# Shaping an antibody against an Ada metal-binding domain

A tryptophan sits in a loop of this target, right after a histidine and between two cysteines, offering an antibody a broad aromatic surface. The protein is an Ada DNA repair metal-binding domain-containing protein from Bacteroidota, and the binder is an antibody Fv. Nothing here is measured in a lab: structures and outcomes alike come from a prediction model.

Target: MIYHAALGKGFAASRRLKQLIDQDKIQLAGNRKLRIYGTFDCFSGKRMKKENRVFFVSEKEAIESGYRCCKHCWCKTQRAR

Starting antibody: VH: QVQLQQSGPELVRPGASVKISCKASGYTSTNIQFNWVKQRPGQGLEWIGWILLNNDVTKYNEKFKGKATLTVDKSSSTAFMQLSSLTSEDSAVYFCATRDRKGLTYWGQGTTVTVSS VL: DIVMTQAAFSNPVTLGTSASISCRSSKSLDEILGRQNYYWYLQRPGQSPQLLIYRVSKRFSGVPDRFSGSGSGTDFALRISRVEAEDVGVYYCGQSVDMLLTFGTGTKLELK

Structure prediction before any mutation:
């Protein structure tokens, strides 16, 4: 689990976050105050403070960290068989 | 293989309602987000809303609140959209599409709704 | 809330040359998570739309490497190198911030 705020500030932090996402080292976001996780578009809103945003590599990591799927996300992965 | 099969074309009168469907097959879970998209002849794409199959949670484009109603049937993995108080402005092709982390990755063939007097 | 604007037509292109399609959002997508919810779709004549690009610049499965996406802030672009006949259609940018989806107005790519 990576705290958004731990990546620093400014362009360097934004570049670091992009690198982690592009390398699939983080795939989900969460709100540590509400203990929910989900997709980036569920957690991309300006309403959430940066200090509350966290990142996970997998759904397994999020669940093991005590987070539940946000009801507005499609909980669990959708896939073709 | 994943498929989205939509119901056939509809010819309806002004003031009526219509209910169209989108059946999902080939998915390994019921965690499916159905999105509905309107396209009038010669026009662009307008997002109407989405609904989650497993818990019935919805989100609507404000423009379509009161016009469109989204429902699902879990047992058949089918999404429905009802359009009410039809006018000529509702004549369009309506697509269903399902979402994953990469976007709207699977699309139905579209359902043509024609509102004529 | 977020409006995505495109020119209705690209300049007509010759087969094998490159094309560029622009999209402008009414609000900045400079937040990295905002940019992660940015897409390009292609609708070929008589077909359903199909996903081409996600996360501003990532090609969807099966999309040729002649398609590339770029941009930040309010200004985004799709570039098509070595345009082929099957590239004819309408290109839509899209975004899904806060699970509210919007499409761009669409840009028609035509051959000379």
């Amino acid at each position: 689990m990576i705290y958004h705020a731990a990546l620093g500030k400014g362009f360097a932090a934004s570049r670091r976050l992009k690198q982690l996402i592009d390398q699939d080292k983080i795939q989900l976001a969460g709100n540590r105050k509400l203990r929910i996780y989900g997709t980036f578009d569920c957690f991309s809103g300006k309403r959430m403070k940066k200090e509350n945003r966290v990142f996970f590599v997998s759904e397994k990591e999020a669940i093991e960290s005590g987070y539940r799927c946000c009801k507005h996300c499609w909980c669990k992965t959708q896939r073709a068989r | 293989q994943v498929q989205l099969q939509q119901s056939g074309p509809e010819l309806v009168r002004p003031g009526a309602s219509v209910k169209i469907s989108c059946k999902a097959s080939g998915y390994t879970s019921t965690n499916i987000q159905f999105n509905w998209v309107k396209q009038r002849p010669g026009q662009g794409l307008e997002w109407i809303g989405w609904i989650l199959l497993n818990n019935d949670v919805t989100k609507y484009n404000e423009k379509f609140k009161g016009k469109a109603t989204l429902t699902v049937d879990k047992s058949s993995s089918t999404a429905f959209m009802q359009l009410s108080s039809l006018t000529s402005e509702d004549s369009a092709v309506y697509f269903c599409a399902t979402r994953d982390r990469k976007g709207l990755t699977y699309w139905g063939q579209g359902t043509t709704v024609t509102v004529s007097s | 809330d977020i409006v995505m604007t495109q020119a209705a037509f690209s300049n007509p292109v010759t087969l094998g040359t490159s094309a560029s399609i622009s999209c402008r959002s009414s609000k900045s997508l400079d937040e990295i998570l905002g940019r992660q919810n940015y897409y390009w779709y292609l609708q070929r004549p008589g077909q359903s739309p199909q996903l081409l690009i996600y996360r501003v610049s990532k090609r969807f499965s099966g999309v040729p490497d002649r398609f590339s996406g770029s941009g930040s802030g309010t200004d985004f672009a799709l570039r098509i190198s070595r345009v082929e006949a099957e590239d004819v259609g309408v290109y839509y940018c899209g975004q899904s911030v806060d699970m509210l989806l919007t499409f761009g107005t669409g840009t028609k790519l035509e051959l000379k």

Numbering runs sequentially along each chain. Antibody residues are marked heavy or light, and unmarked residues belong to the target.

At the start, heavy R99 lies against that tryptophan, W74, and forms a salt bridge with D41. Light CDR-L1 covers the helical surface around L17, I21 and F40. Each variant is compared with the reference, the best design so far.

## 1. What does light M99E do?

Light M99, in CDR-L3, rests on D41 and C42 and shares a backbone hydrogen bond with D41.

Result: The variant is less likely to bind, by the model, which finds no convincing placement for it. Trading a nonpolar side chain for a negative charge beside acidic D41 is a plausible cause.

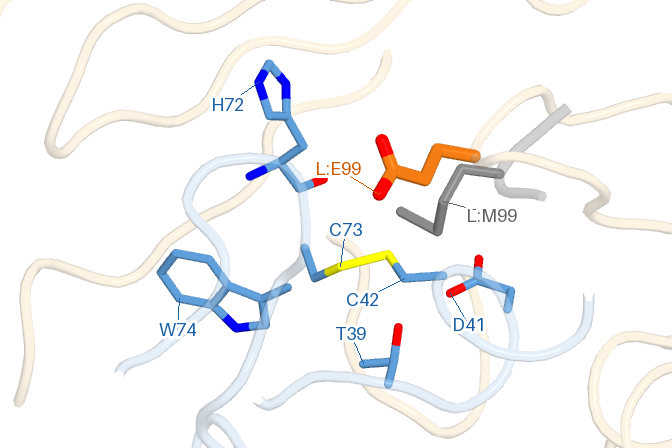
Light M99E near D41 and C42, with the old side chain gray, the new one orange and target residues blue. The close-ups each come from a single predicted structure, whose polar contacts are dashed; the text counts only contacts that most of the models share.

## 2. How does heavy R101I fare?

Heavy R101, in CDR-H3, only grazes Q27, L28, W74 and T77.

Result: The model rates binding more likely, and this becomes the reference. Isoleucine settles against Q27, L28 and W74, while heavy N31 gains a hydrogen bond to Q78. A compact hydrophobic side chain probably suits this patch better than a long, charged one.

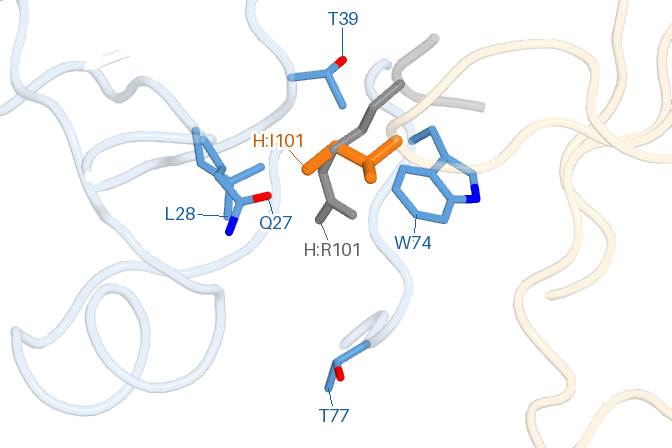
Heavy R101I with Q27, L28 and W74.

## 3. What about heavy I101V with light D30N?

Heavy I101 lies against Q27, L28 and W74. Light D30 has no lasting target contact.

Result: Predicted binding becomes much less likely. Valine keeps L28 and W74 but loses Q27, and light N30 stays out of contact. The shorter side chain may underfill the patch, though either mutation could be responsible.

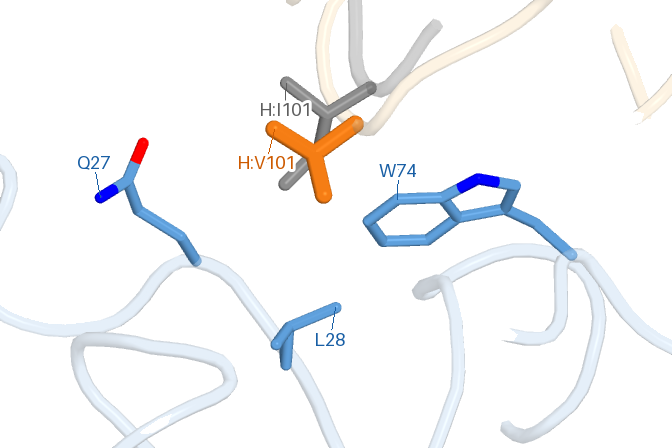
Heavy I101V with Q27, L28 and W74.

## 4. What follows from heavy D56G/light D98E?

Heavy D56 does not engage the target. Light D98 holds D41 through a backbone hydrogen bond.

Result: This pair is more likely to bind, by the model, and both mutations join the reference. Light E98 keeps that bond, adds one from its backbone to S44 and leans on G45; light V97 also meets S44. CDR-L3 may sit more snugly, but heavy G56, though still out of contact, could contribute.

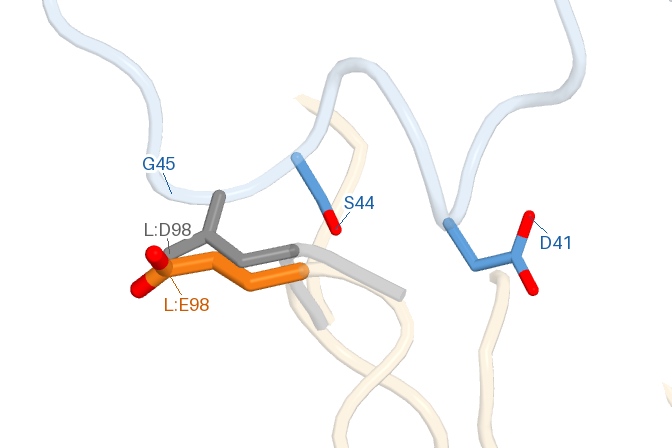
Light D98E with D41, S44 and G45.

## 5. What happens with heavy N31L and light I32E/V97Y/M99N?

Heavy N31 hydrogen-bonds to the C75 backbone and touches Q78. Light I32 contacts H4 and L17, light V97 meets S44, and light M99 covers D41, C42 and C73.

Result: The modelled chance of binding drops sharply, and no reliable pose emerges. Blame cannot be assigned, but a polar replacement for light M99 again accompanies an uncertain complex.

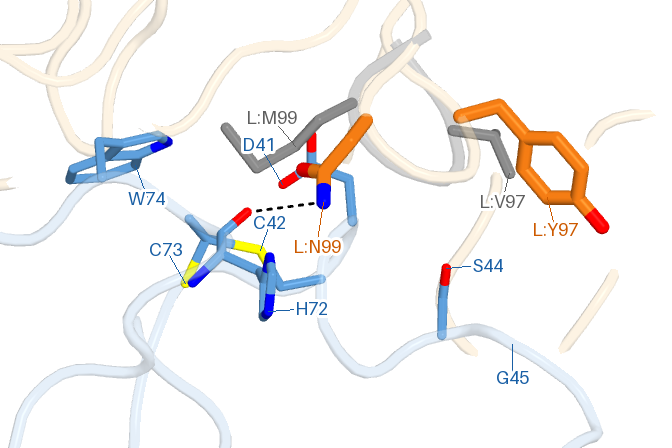
Light M99N/V97Y around D41, C42, S44 and C73.

## 6. How does light I32M/K58F compare?

Light I32 rests on H4 and L17. Light K58, in CDR-L2, forms a salt bridge with D24 and hydrogen bonds to the I21 and D22 backbones.

Result: By the model, binding is far less likely. The pose moves, taking light M32 to G45 and K46, while light F58 merely touches D22. Phenylalanine cannot replace lysine's polar bonds, which may explain part of the loss.

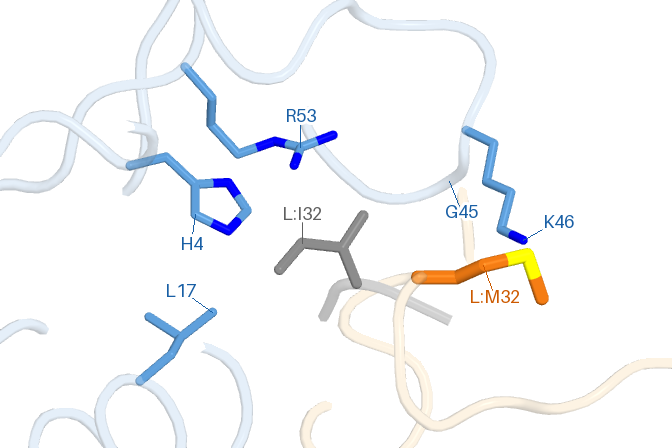
Light I32M with H4, L17, G45 and K46.

## 7. What does heavy N54A change?

Heavy N54, in CDR-H2, brushes Q78, R79 and A80.

Result: The model finds this variant much less likely to bind. Alanine makes no lasting contact, and heavy I101 gains one with W74. These small changes do not explain so large an effect; asparagine might help shape its loop.

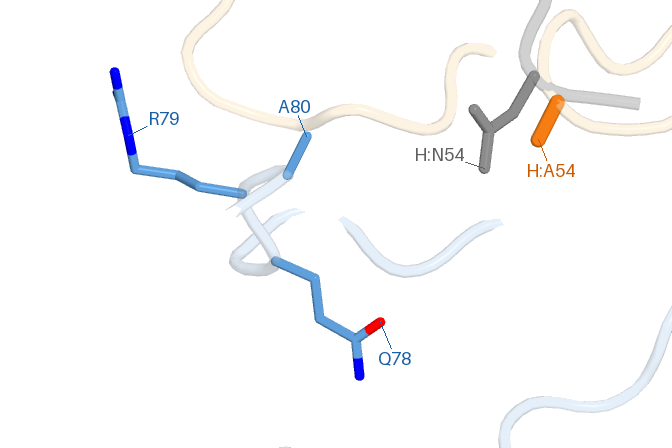
Heavy N54A beside Q78, R79 and A80.

## 8. What about heavy L53A with light I32V?

Heavy L53 has no steady partner on the target, while light I32 touches H4 and L17.

Result: Binding is predicted to be less likely. Light V32 meets S14, L17 and K18, but light E31 loses its hydrogen bond to G45 and light V97 leaves S44. Heavy A53 remains out of contact, though trimming it could weaken support within the antibody.

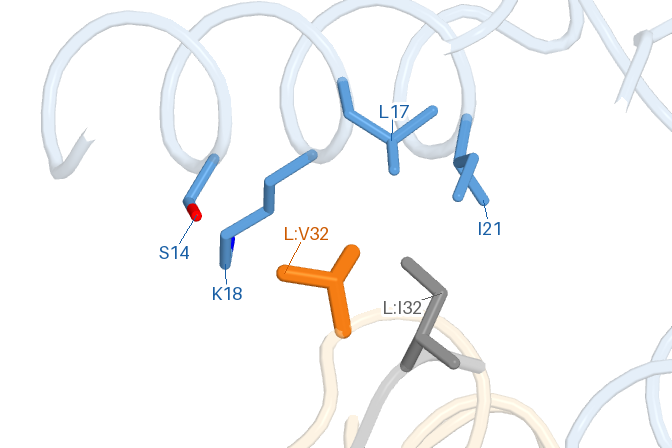
Light I32V near S14, L17 and K18, with the old binder overlaid on the new pose.

## 9. How does heavy Q33R/N54H/D100M with light R35S fare?

Heavy Q33 lies against W74, heavy D100 skims it, and heavy N54 brushes Q78 to A80. Light R35 sits near the similarly charged K18.

Result: The combination is far less likely to bind in the model. Heavy R33 gains a salt bridge with D41 and heavy M100 meets W74, but heavy L52 and R99 lose that ring. Heavy H54 and light S35 make no lasting contact. The new contacts may displace better ones, and replacing heavy N54 was already costly alone.

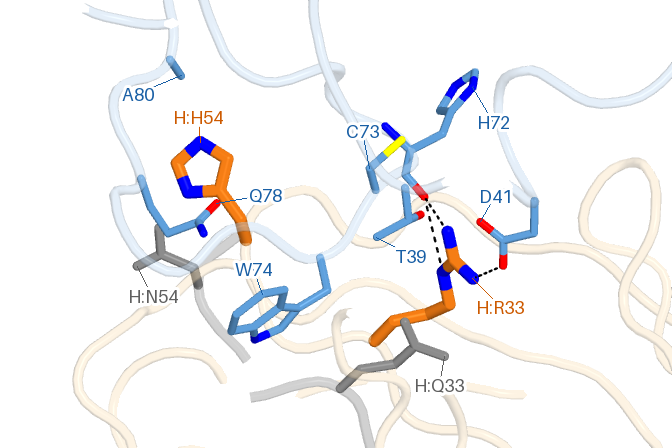
Heavy Q33R/N54H with D41, H72, W74 and Q78.

## 10. What comes of heavy S29F and light I32V/G34A/N37L?

Heavy S29 grazes K76, and light G34 grazes S44. Light I32 contacts H4 and L17, while light N37 hydrogen-bonds to S44 and the D41 backbone.

Result: The predicted likelihood of binding rises, and all four mutations enter the reference. Heavy F29 lies against W74 and K76, light L37 covers F40 and D41, and light V32 keeps L17. Light A34 still only grazes S44, and light E31 gains a salt bridge with R53. Added nonpolar contact with the aromatic rings may outweigh the lost hydrogen bonds, though no mutation earns individual credit.

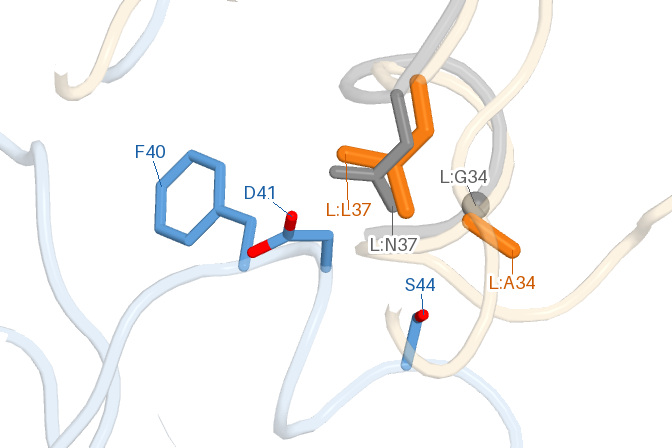
Light N37L/G34A with F40, D41 and S44.

## 11. What does light L33R do?

Light L33 nestles against F40, F43 and S44.

Result: The model makes binding less likely. Arginine hydrogen-bonds to the S44 backbone but gives up both phenylalanines and approaches R53. Lost hydrophobic contact and repulsion between positive charges probably both count.

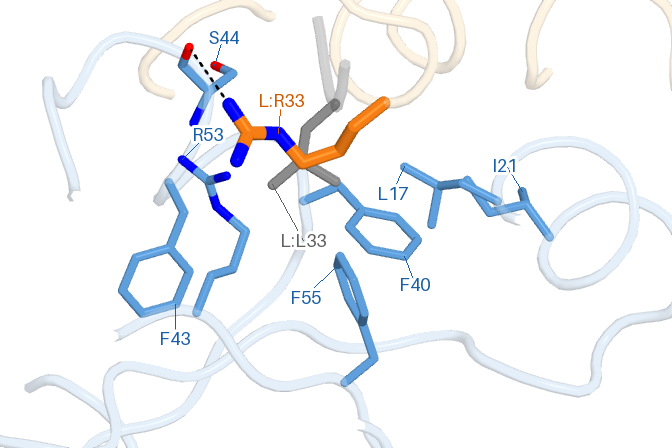
Light L33R among F40, F43, S44 and R53.

## 12. How does light L37Y/V97F compare?

Light L37 covers F40 and D41, and light V97 rests on S44.

Result: This pair is less likely to bind, by the model. Tyrosine adds T39 and a hydrogen bond to the F40 backbone, but phenylalanine only skims D41 and S44. Light L33 loses F43 and heavy I101 loses Q27, suggesting that the larger rings disturb the surrounding fit.

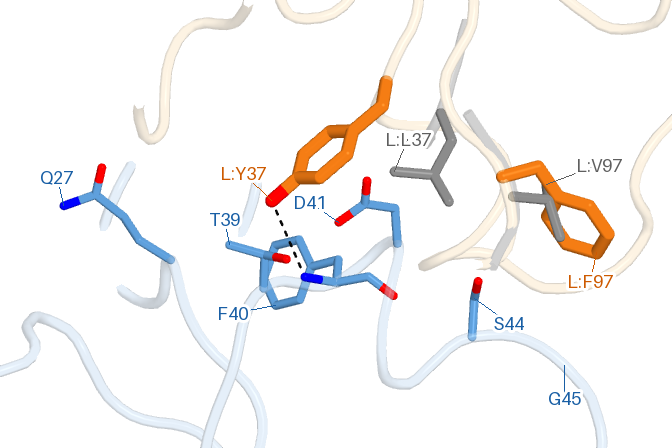
Light L37Y/V97F with T39, F40, D41 and S44.

## 13. What happens with light R35K?

Light R35 makes only glancing contact with S14.

Result: The modelled chance of binding is about the same, and the reference stays. Lysine has no steady contact, and light V97 slips off S44. Keeping the charge at a peripheral position apparently changes little.

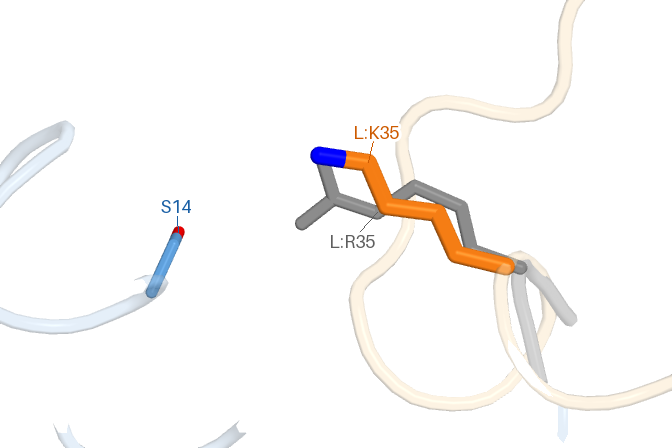
Light R35K near S14.

## 14. What about heavy W50F/L52Y/V57T with light L33Y?

Heavy W50 grazes H72, heavy V57 rests on it, and heavy L52 contacts W74. Light L33 meets F40, F43 and S44.

Result: Binding becomes much less likely in the prediction. Heavy Y52 hydrogen-bonds to the backbone from H72 to W74, and light Y33 adds a bond to F43. However, heavy F50 and T57 only skim H72, heavy N55 loses its K71 bond, and light E31 loses R53. The tyrosines may gain contacts at their neighbours' expense.

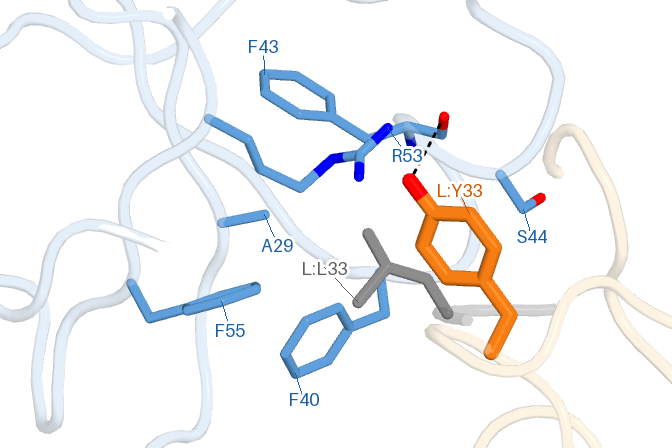
Light L33Y among F40, F43, S44 and R53.

## 15. How does heavy F29S/L52T with light V32L/L33W fare?

Heavy F29 and L52 both contact W74, with heavy F29 also on K76. Light V32 touches L17, and light L33 meets F40, F43 and S44.

Result: By the model, the variant is far less likely to bind. The pose changes, and heavy S29 and T52 lose steady contact. Light L32 spreads to S14 and K18, and light W33 to R53 and F55. Extra light-chain bulk seemingly cannot make up for smaller side chains around W74.

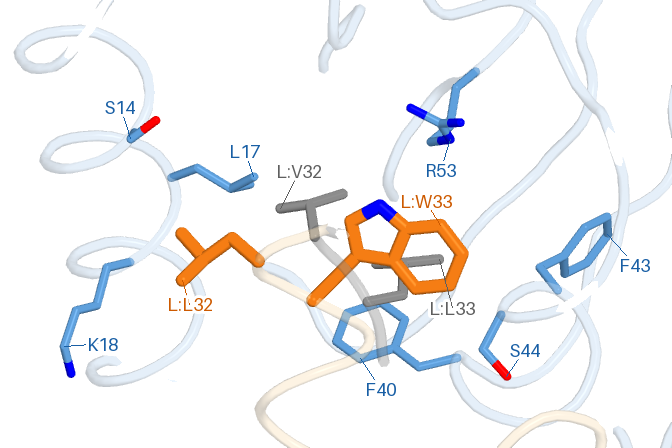
Light L33W/V32L with L17, K18, F40, F43 and R53.

## What does this target want?

The best design is variant 10, carrying heavy S29F/D56G/R101I and light I32V/G34A/N37L/D98E. The model is confident in its interface and rates it far more likely to bind than the start.

Final antibody: VH: QVQLQQSGPELVRPGASVKISCKASGYTFTNIQFNWVKQRPGQGLEWIGWILLNNGVTKYNEKFKGKATLTVDKSSSTAFMQLSSLTSEDSAVYFCATRDIKGLTYWGQGTTVTVSS VL: DIVMTQAAFSNPVTLGTSASISCRSSKSLDEVLARQLYYWYLQRPGQSPQLLIYRVSKRFSGVPDRFSGSGSGTDFALRISRVEAEDVGVYYCGQSVEMLLTFGTGTKLELK

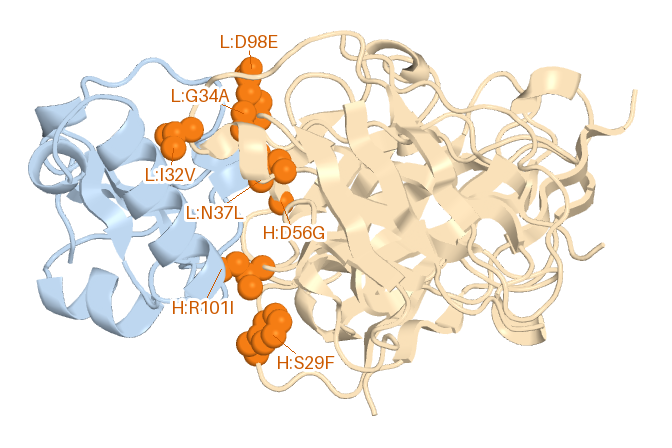
The final complex, with the target pale blue, the antibody pale orange and side chains that differ from the start as orange spheres.

The predictions favor nonpolar cover on the target's hydrophobic patches: heavy F29 and L52 at W74, heavy I101 at Q27 and L28, light L33 and L37 at F40, and light M99 beside C42. Single mutations support heavy I101, light L33 and light M99; the others rest on combined changes.

Polar partners frame these patches. Heavy R99 pairs with D41, light E98 and M99 hold its backbone, light R55 and K58 meet D24, and light E31 meets R53. Heavy N54, which bonds to the Q78 backbone in the final model, is worth keeping as asparagine.

The predictions argue against a negative charge at light 99, a positive one at light 33, and trimming heavy N54. More tentatively, they discourage larger aromatic rings at light 33, 37 and 97, where the variants tried gain some contacts but lose others.